Side-chain replacements in a minibinder against YbeY

The target was the endoribonuclease YbeY from Treponema.

Target sequence: MADRIAVSLSENAALPSWIENVAPFTQKALGVLGFSGEEISILLCDDAYMAFLNKTYRGIEGATDVLSFENGTSYIDEEGTEWKCAGDIAISLDTLSKNAAAFETDEDSELKRLIVHGLLHLNGYDHGKEHIEEGKAPECDMLVIQEQVLAKLCGEKIIG

Starting binder sequence: QKLSPKEIYEIINSLYRSIRSKFKSKEIKKEAGEEILEILKEIFKDSEDEKPLIFAFEQKIKKI

Co-folded model of the target and the binder:
Amino acid sequence: MADRIAVSLSENAALPSWIENVAPFTQKALGVLGFSGEEISILLCDDAYMAFLNKTYRGIEGATDVLSFENGTSYIDEEGTEWKCAGDIAISLDTLSKNAAAFETDEDSELKRLIVHGLLHLNGYDHGKEHIEEGKAPECDMLVIQEQVLAKLCGEKIIG
Amino acid sequence: QKLSPKEIYEIINSLYRSIRSKFKSKEIKKEAGEEILEILKEIFKDSEDEKPLIFAFEQKIKKI
């Protein structure tokens, strides 16, 4: 079963040439994580828009690289298929560029990291995932899983 | 008493789920979604806080 992934650009953000590659990557990442039948929206934005989101929905001043808005509800469509509305992810392209430079890595690698990070949050992963994976040590940490997924997807390109 | 941004987010998500679950054809779902979108734009026309939620809803309806 496929997923439903909507990718959009905030008002006034520059349209990236690679925007069409975001949904296919996200689909593959969900597959590697073992998730299907998910509806997810991804908003690409600038730091001004991200700062507005961060303030409005988190009460925090300033931009950040990624925000996740968990939904977790479901519906059954006209064909009897259950869809999980996992939620929404916002990614700042400005912060992406700054962080890639600061980490001395490319923007493609950083973008893939932010997407996988958001997907994990929308699917119930966090620092307390031992509740999900009973008795698991730091190896089952969200960050460990994130890096394992990224390694499996290392041949996939969004920006490039 | 005004609803919080989080409460409005939940309401808009509920409307989307209703559209997807209650109608039998993609064409009718899209038409219903477009009608609800226009209502949301009118209700919140004087507020910036809901624009990201309405924009996300619009993008989801377009994908039907």

Nothing here was measured; every structure and every effect on binding is a prediction.

The first variant made from the starting template was P52V. In the binder's third helix, P52 rested against target Y49, F52 and L53. Our calculations indicated that P52V strongly disfavored complex formation. No reliable pose emerged. Valine branches close to the backbone and may have fitted this helical site poorly.

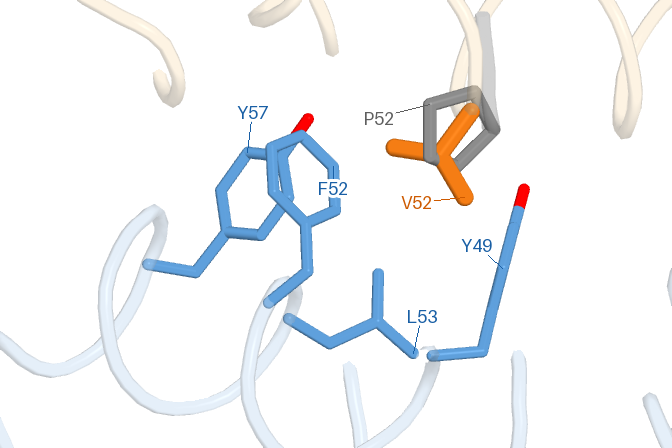
P52V near target Y49, F52, L53 and Y57, with the old side chain gray, the new one orange and target residues blue. In every panel, a dashed line is a polar contact in that particular model; only those that persist from model to model count as bonds in the text.

R20A changed a first-helix arginine that formed a salt bridge with target E39, hydrogen-bonded to Y75, and lay against Y75 and the like-charged R4. The replacement likely weakened binding greatly. The complex could not be modelled with confidence, plausibly because alanine offered neither the charge nor the reach for those bonds.

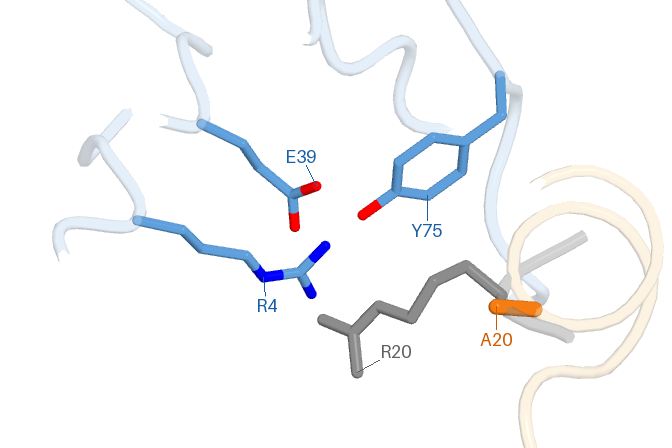
R20A laid onto the template's pose, with target R4, E39 and Y75.

N13D altered a first-helix residue that only grazed target N71. With this variant, the binder was predicted to bind far more loosely, and its placement became uncertain. So light a contact explained little, though a new negative charge may have been unwelcome near the target's acidic residues.

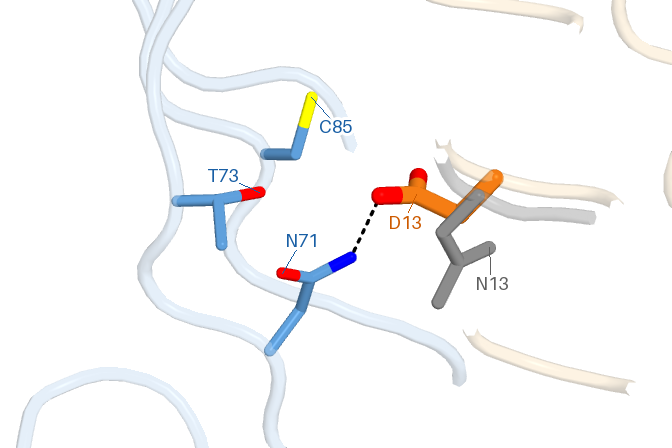
N13D with target N71, T73 and C85.

R20Y returned to the arginine that bonded to target E39 and Y75. Our calculations indicated that it greatly hindered complex formation. Again there was no dependable pose. Since neither a small side chain nor an aromatic one could stand in, the salt bridge probably mattered.

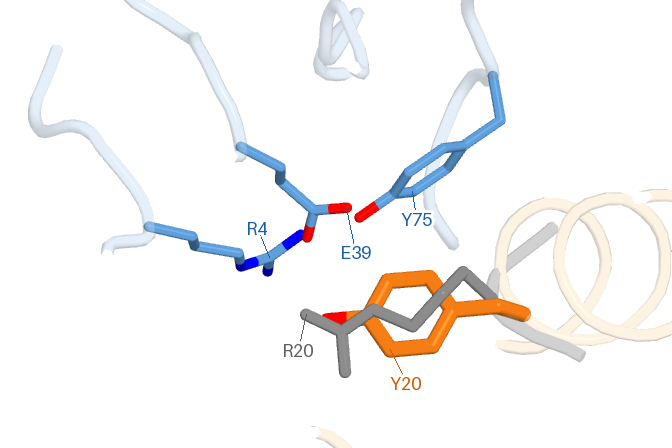
R20Y laid onto the template's pose, with target R4, E39 and Y75.

F23W enlarged a binder loop residue that just brushed target E78. It likely disfavored complex formation. The model gave no trustworthy arrangement, and the faint original contact did not explain why.

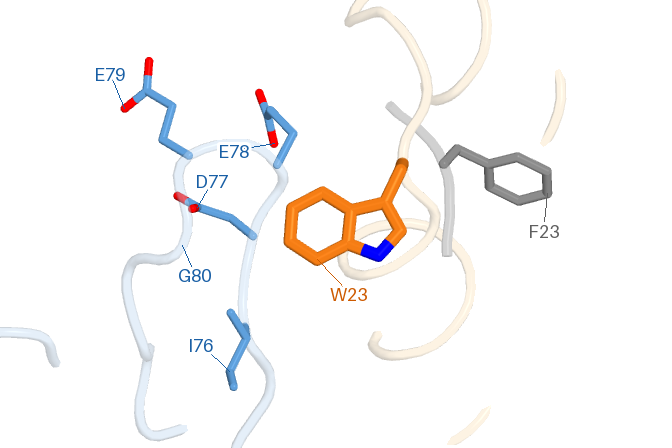
F23W beside target I76, D77, E78, E79 and G80.

P52F put an aromatic ring where the binder's proline met target Y49, F52 and L53. The variant was expected to bind about as before, and the template was retained. The ring touched target L43, Y49, L53, F69 and D88, and its backbone hydrogen-bonded to Y49. Elsewhere, binder Y16 and E48 gained contacts while binder F55 lost target L9. Proline was thus not indispensable, but the rearranged packing brought no net gain.

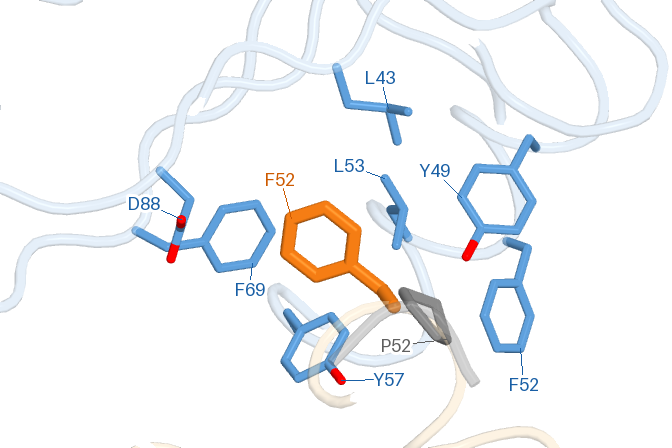
P52F among target L43, Y49, F52, L53, Y57, F69 and D88.

Y9K replaced a first-helix tyrosine that lay against target F69 and D88, hydrogen-bonding to the backbone of F69 and to D88. Our calculations indicated that Y9K disfavored complex formation. No convincing pose remained. Lysine could in principle pair with D88, but probably could not reproduce the ring's packing and precisely placed hydroxyl.

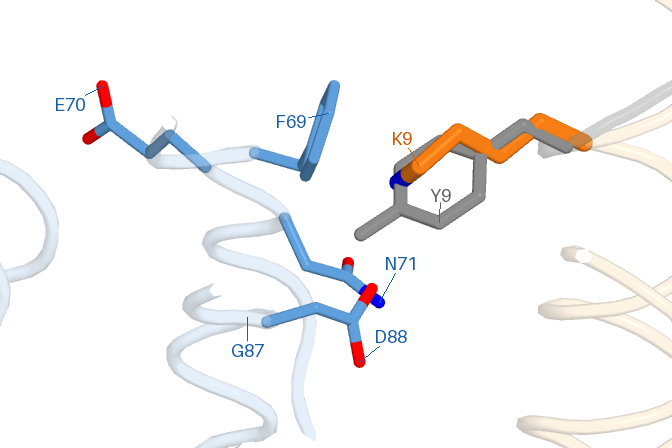
Y9K with target F69, N71 and D88.

E50V+K63A changed two third-helix residues: E50 had no lasting target contact, and K63 leaned on target A6. The pair likely favored complex formation, and this variant became the template. V50 only skimmed target Y57, A63 scarcely reached A6, and binder D49 lost its contact with target T56. These contacts did not account for the gain, and neither replacement could be credited alone.

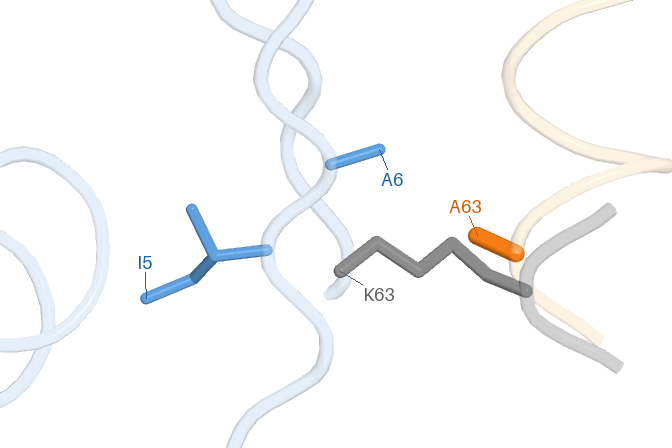
K63A with target I5 and A6.

R17N+F23Y came next. In the first helix, R17 hydrogen-bonded to target T73 and lay across T73, S74, Y75 and C85, while F23 grazed target E78. The variant was predicted to bind much more loosely. N17 kept the bond to T73 but packed only against Y75, and Y23 still barely reached E78. The shorter reach at position 17 may have cost packing, although the two effects could not be separated.

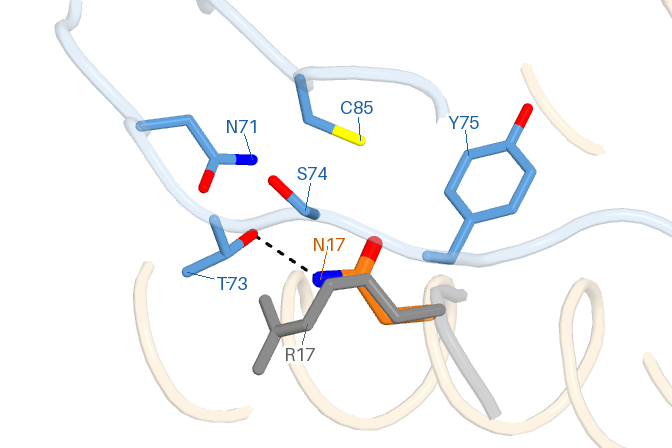
R17N with target T73, S74, Y75 and C85.

D49N removed the charge from a third-helix residue with a backbone hydrogen bond to target Y57. Our calculations indicated that it was roughly neutral, so the template stayed. That bond survived, presumably because it did not need the charge, though binder R20 lost its hydrogen bond to target Y75.

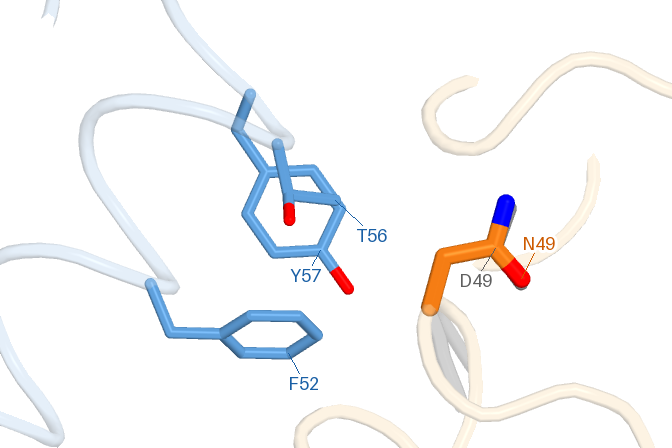
D49N with target F52, T56 and Y57.

R17K+K60L altered both the arginine spanning target T73, S74, Y75 and C85 and a third-helix lysine that formed a salt bridge with target D88. Together they likely impaired binding severely. The binder could not be placed reliably. Lysine lacks arginine's flat guanidinium group and leucine cannot form a salt bridge, so either change, or both, could have been responsible.

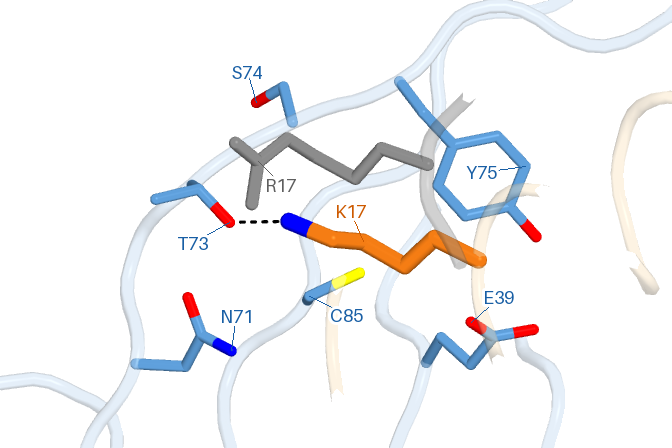
R17K with target E39, T73, S74, Y75 and C85.

R17H changed that same arginine, with its hydrogen bond to target T73, on its own. The binder was then expected to hold the target far more weakly. No firm pose was found. This isolated position 17 as sensitive, and suggested that arginine's length and broad polar tip suited the target strand from T73 to Y75.

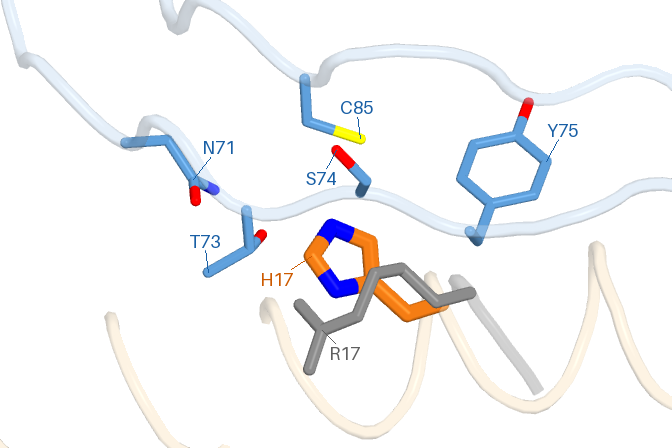
R17H with target T73, S74, Y75 and C85.

Q59M replaced a third-helix glutamine that touched target S8. Our calculations indicated that it disfavored complex formation. Methionine likewise touched only S8, so a flexible nonpolar chain apparently gained nothing in exchange for the amide.

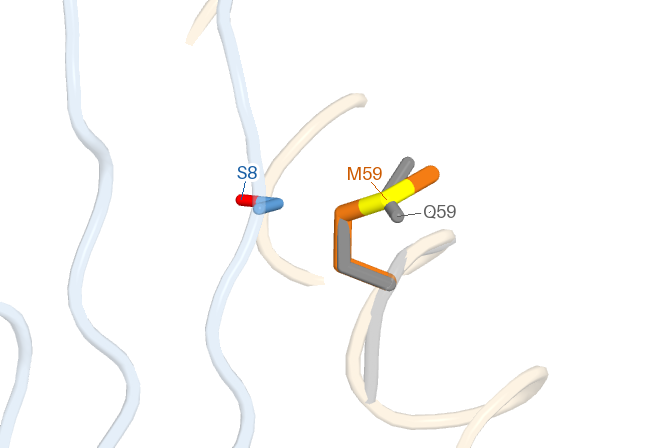
Q59M with target S8.

D49R reversed the charge of the residue with the backbone hydrogen bond to target Y57. It likely left complex formation essentially unaffected and was not carried forward. The bond persisted. With negative, neutral and positive side chains faring alike, charge seemed unimportant here.

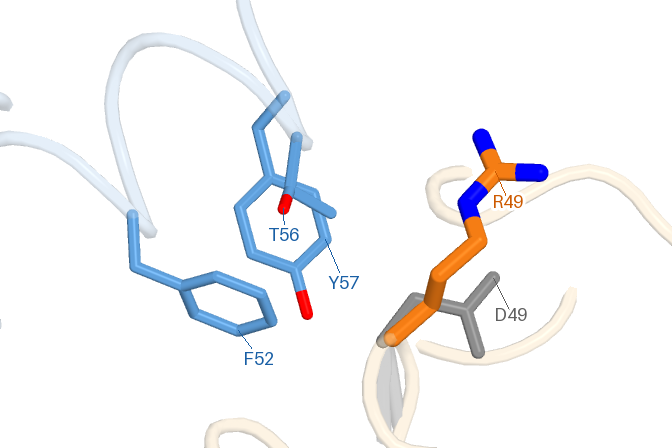
D49R with target F52, T56 and Y57.

F23L exchanged the loop phenylalanine at the edge of target E78 for an aliphatic residue. Predicted binding became much looser, and the pose was uncertain. Target contacts offered no explanation. As larger and smaller replacements both fared poorly, F23 may have helped hold the binder's own shape.

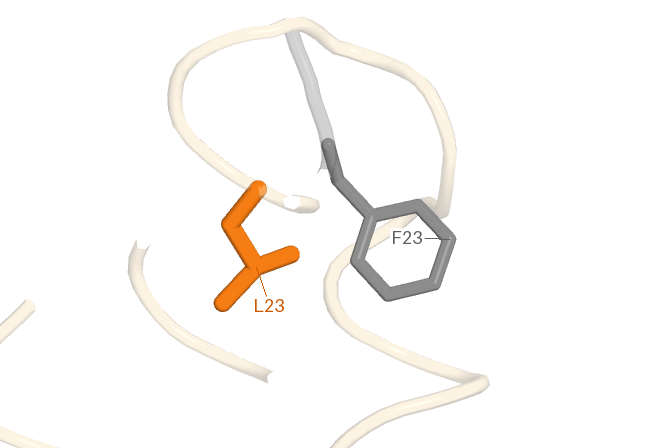
F23L laid onto the template's pose, with no target residue close enough to be drawn.

A56F enlarged a third-helix alanine that hardly reached target D88. Our calculations indicated that it strongly favored complex formation, and it joined the template. The ring packed against target L43, F69 and D88. It probably filled space that alanine had left empty, covering the hydrophobic side chains of L43 and F69.

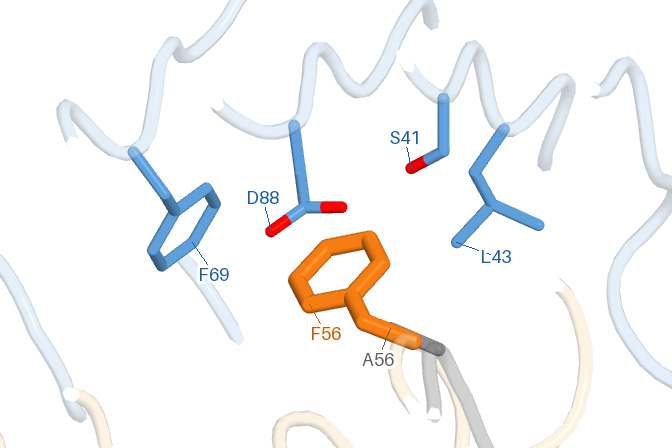
A56F with target S41, L43, F69 and D88.

Q59I revisited the glutamine resting on target S8. It likely favored complex formation and was carried into the template. Isoleucine contacted target A6 and L43 as well as S8. Its compact, branched shape may have fitted these strands better than methionine did, although methionine had been tried before F56 was present.

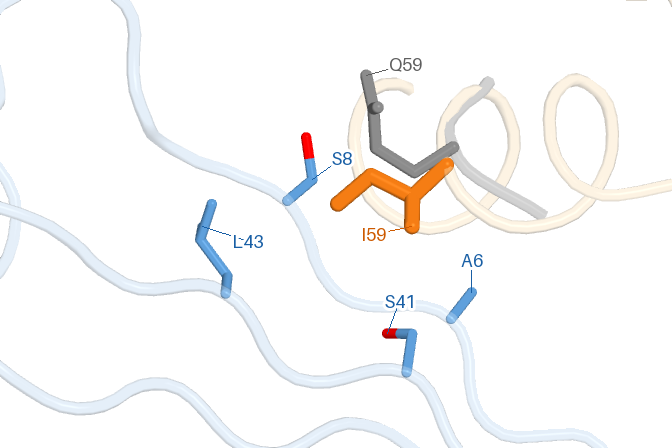
Q59I with target A6, S8, S41 and L43.

Y9F+Y16F removed two hydroxyls from the first helix. Y9 hydrogen-bonded to target D88 and the F69 backbone and packed on both residues; Y16 hydrogen-bonded to target E39 and touched E39 and C85. The variant was predicted to bind far more loosely. All those hydrogen bonds vanished, leaving F9 against F69 and F16 against E39. Binder R17 also lost target S74, and binder S21 lost target Y75. The hydroxyls probably anchored this helix, but their separate contributions remained unknown.

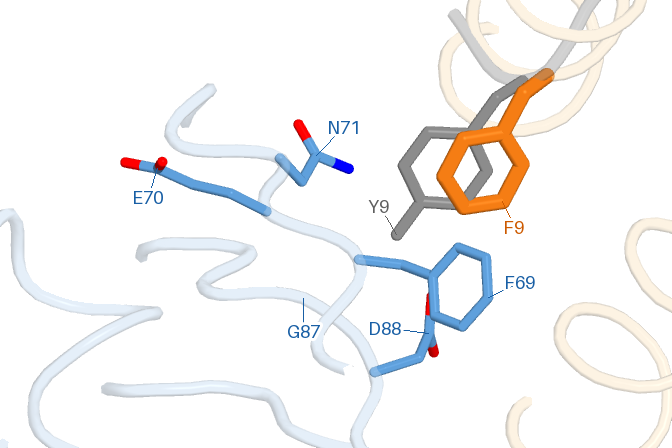
Y9F with target F69, N71 and D88.

The best design carried E50V+A56F+Q59I+K63A. Its predicted binding was far better than that of the starting binder, and its interface was modelled with confidence.

Final binder sequence: QKLSPKEIYEIINSLYRSIRSKFKSKEIKKEAGEEILEILKEIFKDSEDVKPLIFFFEIKIKAI

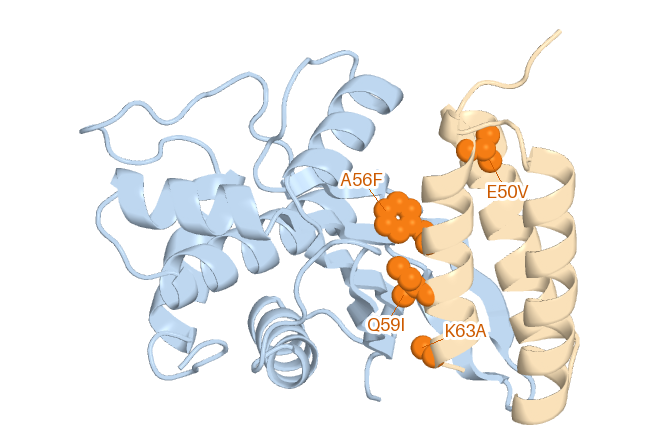
The final complex, with the target pale blue, the binder pale orange and side chains that differ from the start as orange spheres.

Overall, the predictions favored two kinds of chemistry against this target. The binder's first helix needed long polar side chains: R20 toward target E39 and Y75, R17 across target T73 to Y75, and, judged as a pair, the hydroxyls of Y9 and Y16 toward target F69, D88 and E39. The third helix benefited from well-fitted hydrophobic groups, with an aromatic ring at 56 over target L43 and F69 and a branched side chain at 59 over target A6, S8 and L43. Binder K60 kept its salt bridge with target D88 but was never tested alone, and V50 and A63 helped as a pair.

Binder position 49 tolerated either charge, and position 52 accepted proline or phenylalanine. The predictions argued against valine at 52, methionine at 59, aspartate at 13, lysine at 9, and replacing either interface arginine or F23, even though F23 scarcely met the target.